# Designing an antibody Fv against a Streptomyces IPT/TIG protein

The target is an IPT/TIG domain-containing protein from an unclassified Streptomyces.

Target sequence: MPASHPAGDARDTPCSHGTRTTHGPTHHYTYLAVPAVSSLNPSSGPALGGTAVTLTGSGLTYADEVRFGSVPVPFTAVSDTQIIAVAPAGVPGTVTVVVRTPAGTASGIPYQYVT

Starting Fv, numbered sequentially along each chain: VH: EVQLQQPGPVLVKPGASVRMSCKASGYDFAYSVMNWVKQSHGKSLEWIGIILPFDDVTKYNQKFKGKATLTVDTSSSTAYMELNSLTSEDSAVYYCTRYFYSYRYGRILQYWGQGTSVTVSS VL: DVVLTQTPLSLPVNIGDQASISCKSTKSLLKYGGAAMLDWYLQKPGQSPQLLIYLVSKRASGVPDRFSGSGSGTDFTLKISRVEAEDLGVYYCFQEGNPSTFGSGTKLEIK

Backbone model:
Amino acid sequence: MPASHPAGDARDTPCSHGTRTTHGPTHHYTYLAVPAVSSLNPSSGPALGGTAVTLTGSGLTYADEVRFGSVPVPFTAVSDTQIIAVAPAGVPGTVTVVVRTPAGTASGIPYQYVT
Amino acid sequence: EVQLQQPGPVLVKPGASVRMSCKASGYDFAYSVMNWVKQSHGKSLEWIGIILPFDDVTKYNQKFKGKATLTVDTSSSTAYMELNSLTSEDSAVYYCTRYFYSYRYGRILQYWGQGTSVTVSS
Amino acid sequence: DVVLTQTPLSLPVNIGDQASISCKSTKSLLKYGGAAMLDWYLQKPGQSPQLLIYLVSKRASGVPDRFSGSGSGTDFTLKISRVEAEDLGVYYCFQEGNPSTFGSGTKLEIK
Repeated sequence: MPASHPAGDARDTPCSHGTRTTHGPTHHYTYLAVPAVSSLNPSSGPALGGTAVTLTGSGLTYADEVRFGSVPVPFTAVSDTQIIAVAPAGVPGTVTVVVRTPAGTASGIPYQYVT
Repeated sequence: EVQLQQPGPVLVKPGASVRMSCKASGYDFAYSVMNWVKQSHGKSLEWIGIILPFDDVTKYNQKFKGKATLTVDTSSSTAYMELNSLTSEDSAVYYCTRYFYSYRYGRILQYWGQGTSVTVSS
Repeated sequence: DVVLTQTPLSLPVNIGDQASISCKSTKSLLKYGGAAMLDWYLQKPGQSPQLLIYLVSKRASGVPDRFSGSGSGTDFTLKISRVEAEDLGVYYCFQEGNPSTFGSGTKLEIK
């Protein structure tokens, strides 16, 4: 999938360290929400890889990395709640799918490689 | 063998609509994202949008929202793009293209249809 | 929208020459993890585009090692170490975004 991380505009919410607050009387800063992934569809696929998988969750607009286990993969953020990623080749068994954004890393969710 | 087959040139009148097909073979159509790209004569390529056939999830370039509609028929492994309210600015070659992660090489393979030339003429 | 400007627009070469094509972005393409998501395509005369390079520097399947990509941030370069006749055509850079966009194109042609 040539689609990579969608640009999304992280500058809508200027975030320096996630803890900084600007004291300007006319400025409000919103921290990016910590990403979460609640489901995969499908949640399994061939160990040979190549399956497009929809990740559903929250805080995904500015995702900058998706991994299946330790392997980073091509992806595109469709919206704040959906990413499409392409599963790489793997070994039969279960790996953890992880999404990273500037706000942090979503807790992993299992993906099953089948023979 | 992966193939994306698109129809040959079409001539249409301004104000009409056209729906073009992209018939896929040689891979698992449902679980691969289909992209659509426009190429106007003498101009660069423009990304229109994507559709994942499995769940019909779509993402459009804002420029093409309202102009293009992406759909699929999974039973025939065919993706469709409909263009409405055609003007001369819509005259272009339209490509469907599919990306594939090559498990043999750990790299991305990409396949393109041959393109459908649309000419909008009064 | 992110605009990708390529230079030169036309690049005449002899077979065997080195070639270098620039792609400049109006916005940084770095992600928070430091990776840039920029691809290169070749469209040979009368053909559909084909992917050459993805993620700035990674060659697509079947692409010979005379092609290399480099850059970061807003400035990217495609190099061909020794041009062959089969390399002639129009080169486009591409970035994934909202929307995704292609560069203006660079025609590689024989002097």

Every structure and binding effect here is a computed prediction, not a measurement.

## The target's N-terminus and the patch around its I84

Q: VH Y99, in CDR-H3, rests against target M1 and P2. What does VH Y99K do?

A: The variant is predicted to bind far more weakly than the start, which remains the incumbent, the best design so far. No reliable pose emerges. A flexible, charged lysine is probably a poor substitute for a ring beside these nonpolar residues.

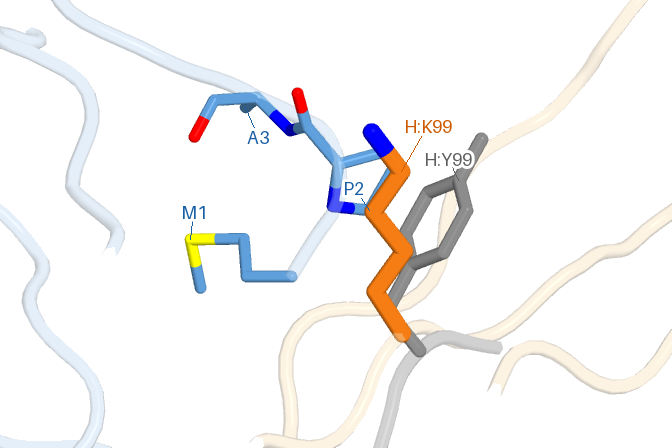
VH Y99K is overlaid on the starting pose near target M1, P2 and A3, with the old side chain gray, the new one orange and target residues blue. Throughout, dashed lines are the polar contacts of just the one model drawn; only those that persist from model to model count as bonds in the text.

Q: What about the opposite charge, VH Y99D, beside the same target M1 and P2?

A: It comes out far behind in the prediction, again without a dependable pose. Since both charges fail, the position seems to need tyrosine's neutral bulk, either against the target or within the Fv.

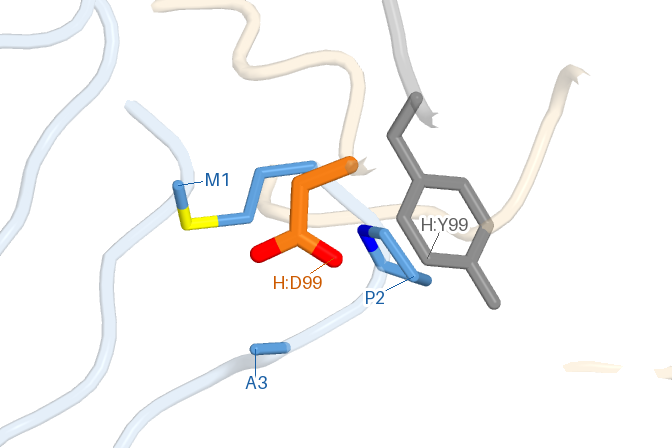
VH Y99D is superimposed on the starting pose beside target M1, P2 and A3.

Q: In CDR-H2, VH V57 touches target V78 and I84. How does VH V57Y fare?

A: Predicted binding is much weaker. The complex cannot be placed with confidence, but a plausible reason is that the ring overfills a space suited to valine.

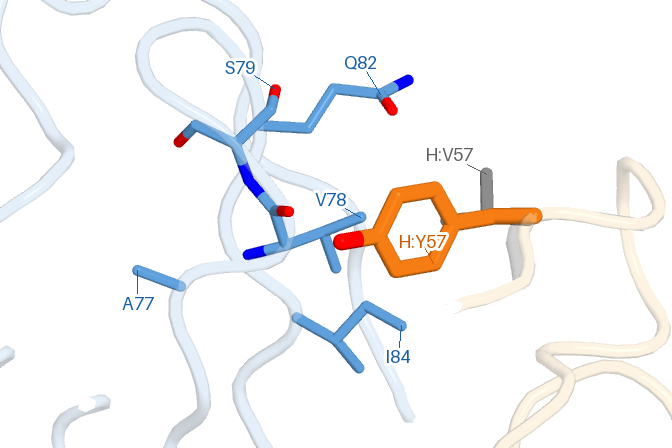
VH V57Y is laid onto the starting pose among target V78, Q82 and I84.

Q: VH V33, in CDR-H1, only grazes target A52 and I84, while VH F100, in CDR-H3, has no lasting target contact. What follows from VH V33I+F100A?

A: The pair comes out ahead in the prediction and becomes the incumbent. VH I33 now packs against target A52 and I84, while VH A100 still has no steady partner. The pose shifts: VH I50 meets target T76, VH Y101 meets target G50, and VH K59 trades its hydrogen bond to target T76 for packing. Isoleucine's extra carbon may fill a hydrophobic gap, though neither change is tested alone.

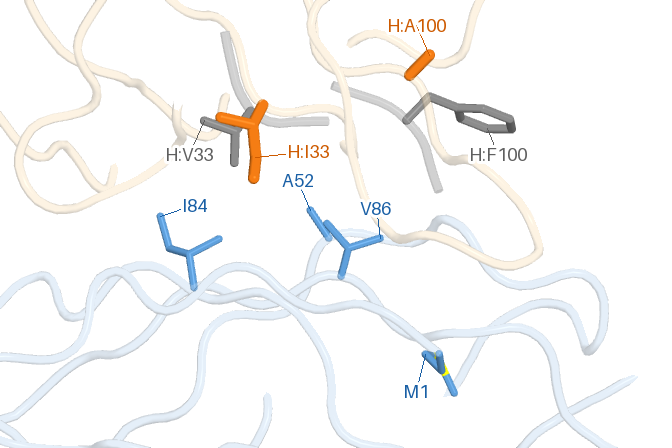
VH V33I+F100A is shown with target M1, A52, I84 and V86.

Q: VH V57 now lies against target V78, Q82 and I84. What does an extra carbon do here, in VH V57I?

A: This variant is predicted to bind more weakly. Isoleucine keeps those neighbours and reaches target T54, but elsewhere VL Y32 loses its contact with target E65. Even modest added bulk may disturb how the Fv sits.

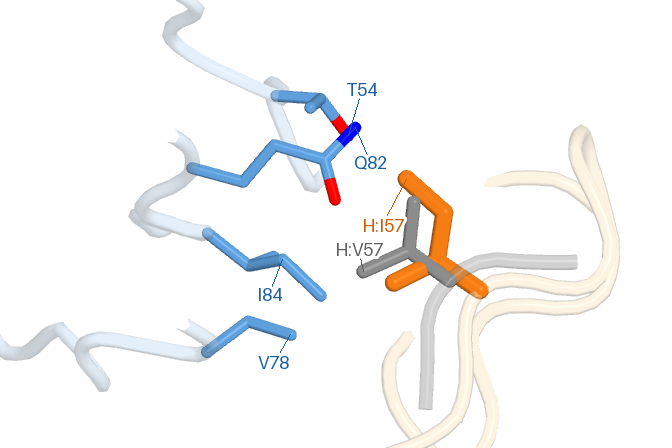
VH V57I is shown among target T54, V78, Q82 and I84.

## CDR-H3 and CDR-H2 along the target's strands

Q: VH Y101, in CDR-H3, lies on target G50, V86 and P88 and hydrogen-bonds to the backbone of target A89. How does VH Y101H compare?

A: It falls far behind in the prediction and yields no trustworthy pose. The smaller, more polar ring probably cannot both cover this surface and reach the backbone.

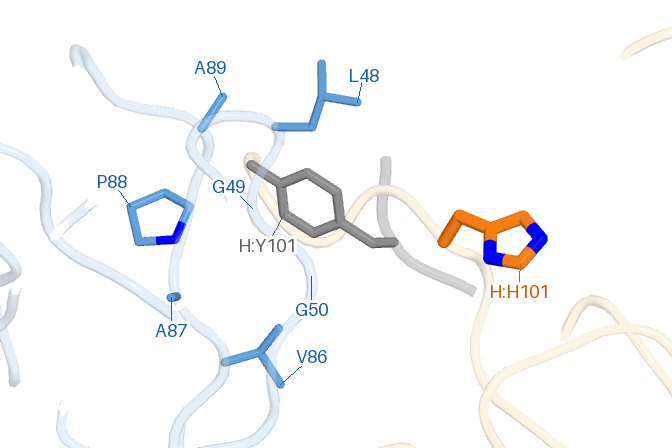
VH Y101H appears beside target G50, V86, P88 and A89.

Q: VH K59A+Y101D replaces that same tyrosine along with a CDR-H2 lysine that leans on target T76 and V78. What is the result?

A: Much weaker binding is predicted. In a shifted pose, VH A59 only skims target T76 and V78, and VH D101 hardly reaches target G50. Both shorter side chains give up packing, the likely cost, although their shares cannot be separated.

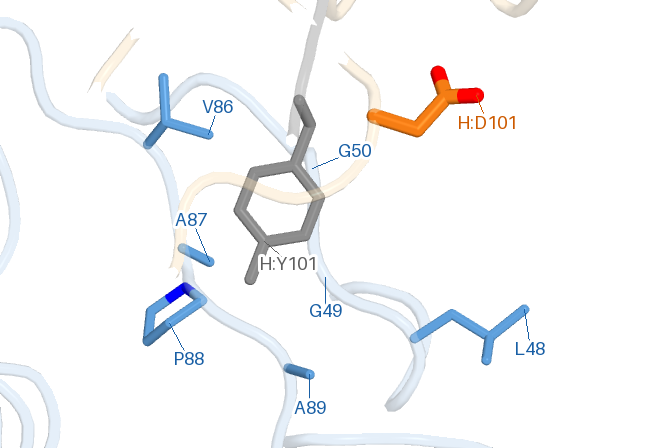
VH Y101D is shown near target G50, V86, P88 and A89.

Q: In CDR-H2, VH I50 touches target T76, and VH D55 hydrogen-bonds to target T54. Where does VH I50E+D55L land?

A: It lands far behind in the prediction, with no convincing pose. Glutamate may bury a charge, and leucine's side chain cannot hydrogen-bond; either or both could be responsible.

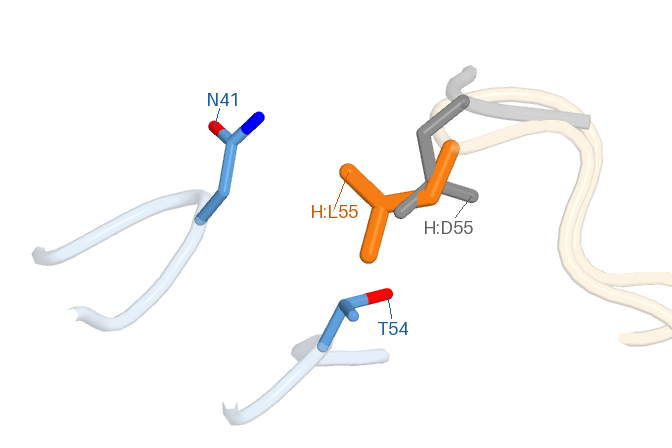
VH D55L is overlaid on the incumbent's pose near target N41 and T54.

Q: VH V57T keeps roughly the shape of the valine that meets target V78, Q82 and I84, but swaps a methyl for a hydroxyl. What happens?

A: The design is predicted to bind more weakly. Threonine retains target V78 and I84 but not Q82. As the pose moves, VH I33 leaves target A52 and VH K59 leaves target T76. Taken with tyrosine and isoleucine, this suggests a site for something both small and nonpolar.

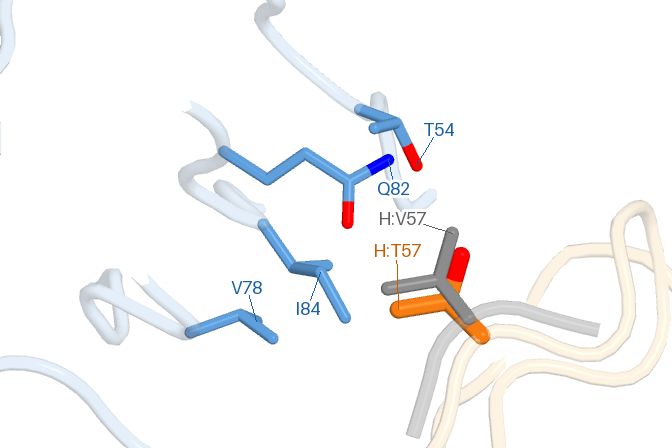
VH V57T is drawn with target T54, V78, Q82 and I84.

## CDR-H1, CDR-H3 and the neighbouring VL loops

Q: VH G106, in CDR-H3, just brushes target P74, and VL V56, in CDR-L2, makes no consistent target contact. What comes of VH G106S + VL V56A?

A: This step is predicted to tighten binding, and both changes pass into the incumbent. The pose shifts, yet VH S106 still only brushes target P74 and VL A56 gains no partner. The contacts do not explain the gain.

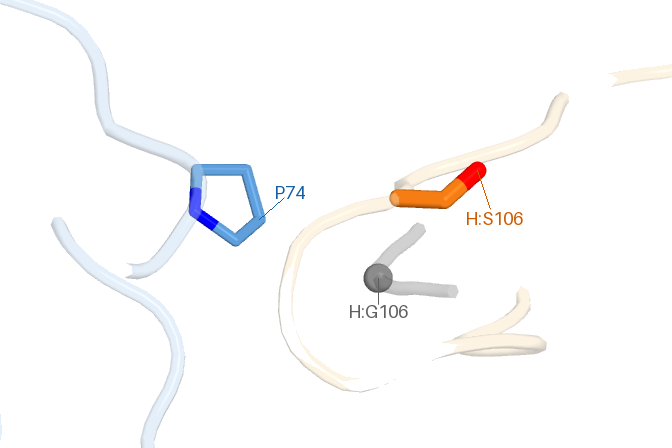
VH G106S is shown beside target P74.

Q: VH Y31, in CDR-H1, sits against target P42 and T51, and its backbone hydrogen-bonds to that of target A52. What does VH Y31W do?

A: The prediction puts it far behind. No pose is reliable, but the larger ring system may be hard to accommodate where the backbones approach so closely.

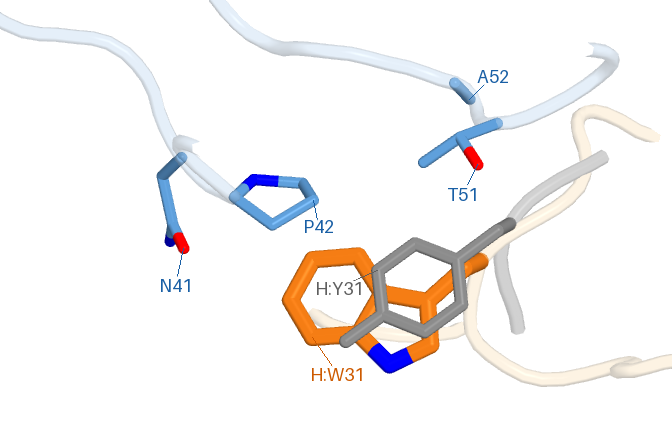
VH Y31W appears with target N41, P42, T51 and A52.

Q: In CDR-H3, VH R104 touches target V71, while VH R107 lies along target P74, F75 and V86 and hydrogen-bonds to target T76. How does VH R104D+R107T fare?

A: Weaker binding is predicted. VH D104 has no stable contact, and VH T107 keeps only target P74 and V86, although the altered pose brings VH Y105 onto target P88. Lost reach is a likely cause, but the charge also changes, and neither position is isolated.

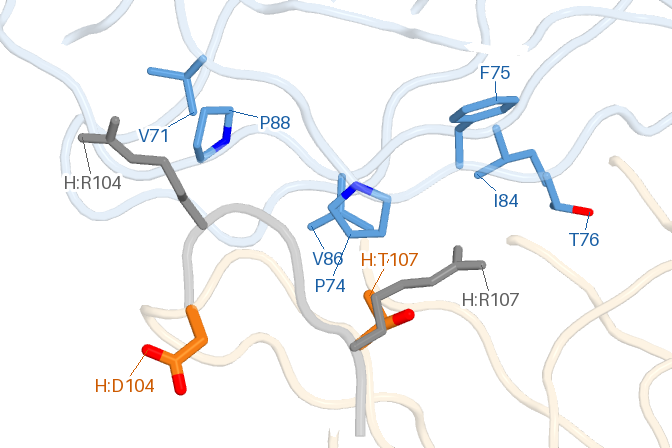
VH R104D+R107T is shown with target V71, P74, F75, T76 and V86.

Q: VH Y31 still meets target P42, T51 and A52, and VL M37, in CDR-L1, now rests on target R11. What about VH Y31N + VL M37Q?

A: The pair comes out behind in the prediction. In a shifted pose, VH N31 keeps target T51 and the backbone bond but loses target P42, while VL Q37 lets go of target R11. Either loss of packing could matter. Alongside the tryptophan result, this hints that tyrosine's size suits VH position 31.

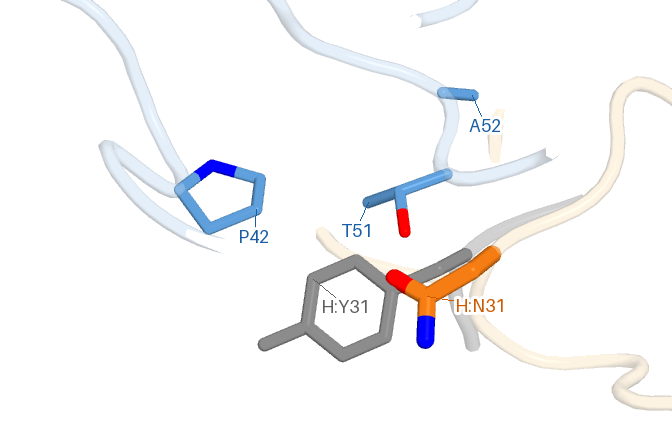
VH Y31N is drawn beside target P42, T51 and A52.

## CDR-H2 at target N41, and CDR-L1

Q: The ring of VH F54, in CDR-H2, presses against target N41. What is the effect of VH F54N?

A: The variant is predicted to bind far more tightly and takes over as incumbent. VH N54 hydrogen-bonds to target N41. That polar residue probably prefers a partner that can donate and accept hydrogen bonds over a hydrophobic ring.

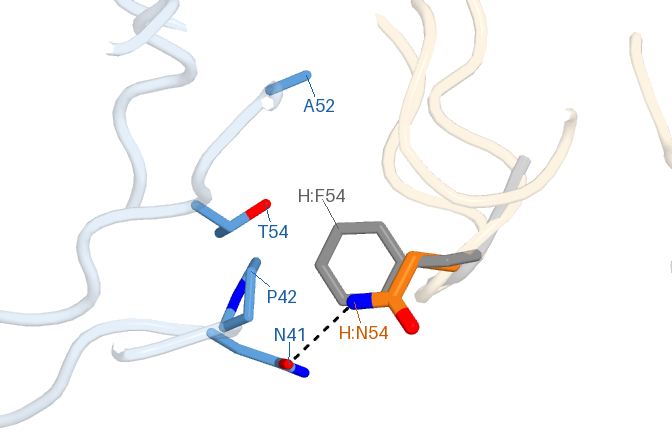
VH F54N is shown with target N41, P42, A52 and T54.

Q: With VH N54 hydrogen-bonded to target N41, how does VH N54L compare?

A: Leucine comes out behind in the prediction. Packing on target N41 replaces the hydrogen bond, and VL Y32 loses its bond to the backbone of target V73. Both nonpolar residues trail asparagine, which suggests that polarity matters beyond simply removing the ring.

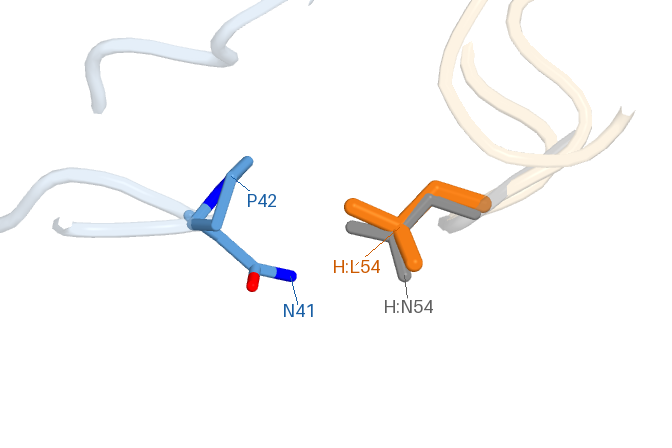
VH N54L appears next to target N41 and P42.

Q: VL L30, in CDR-L1, has no persistent contact with the target. What does VL L30V do?

A: Predicted binding is about level, so the incumbent stays. Valine likewise finds no steady partner, which may explain the tolerance. VL Y32 again loses its bond to target V73, suggesting that this loss alone did not decide the previous step.

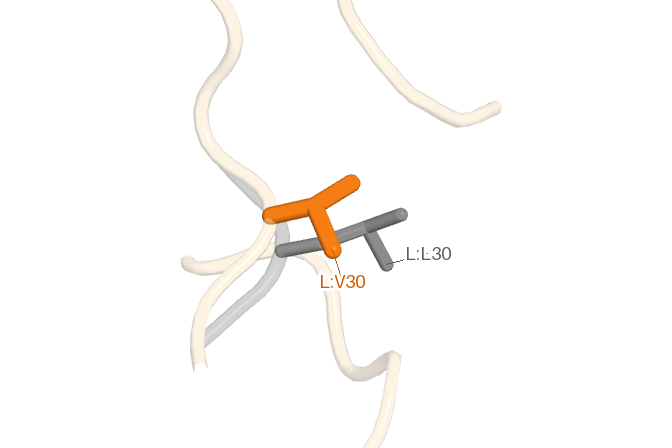
VL L30V is shown with no target residue near enough to draw.

## What this target wants from a binder

The best design carries VH V33I+F54N+F100A+G106S and VL V56A. It is predicted to bind far more tightly than the start, with a confidently modelled interface.

Final sequence: VH: EVQLQQPGPVLVKPGASVRMSCKASGYDFAYSIMNWVKQSHGKSLEWIGIILPNDDVTKYNQKFKGKATLTVDTSSSTAYMELNSLTSEDSAVYYCTRYAYSYRYSRILQYWGQGTSVTVSS VL: DVVLTQTPLSLPVNIGDQASISCKSTKSLLKYGGAAMLDWYLQKPGQSPQLLIYLASKRASGVPDRFSGSGSGTDFTLKISRVEAEDLGVYYCFQEGNPSTFGSGTKLEIK

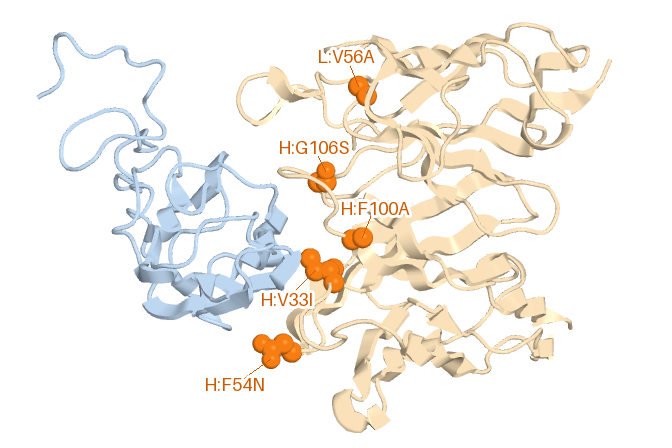
The whole final complex has the target in pale blue, the binder in pale orange and the side chains that differ from the start as orange spheres.

The predictions favor closely fitted aliphatic side chains over target A52, V78 and I84, supplied by VH I33, L52 and V57, although the isoleucine is tested only together with VH F100A. Beside this patch they favor short hydrogen-bonding residues: VH N54 for target N41, the clearest single gain, and VH D55 for target T54.

Tyrosine is preferred at VH 31, against target P42 and T51, and at VH 101, where it combines packing with a bond to the backbone of target A89. VH I50, K59 and R107 gather around target T76, where long side chains at 59 and 107 appear useful. VH R104, VH Y105 and VL Y32 cover the target's V71 to P74 loop.

The predictions disfavor nonpolar residues at VH 54, larger or more polar ones at VH 57, tryptophan at VH 31 and histidine at VH 101. They also disfavor charge at VH 99, though that is tested only in the starting design and Y99 is not among the final contacts. Paired changes counsel caution about shortening VH K59 or the CDR-H3 arginines, charging VH 50, or making VH 55 nonpolar.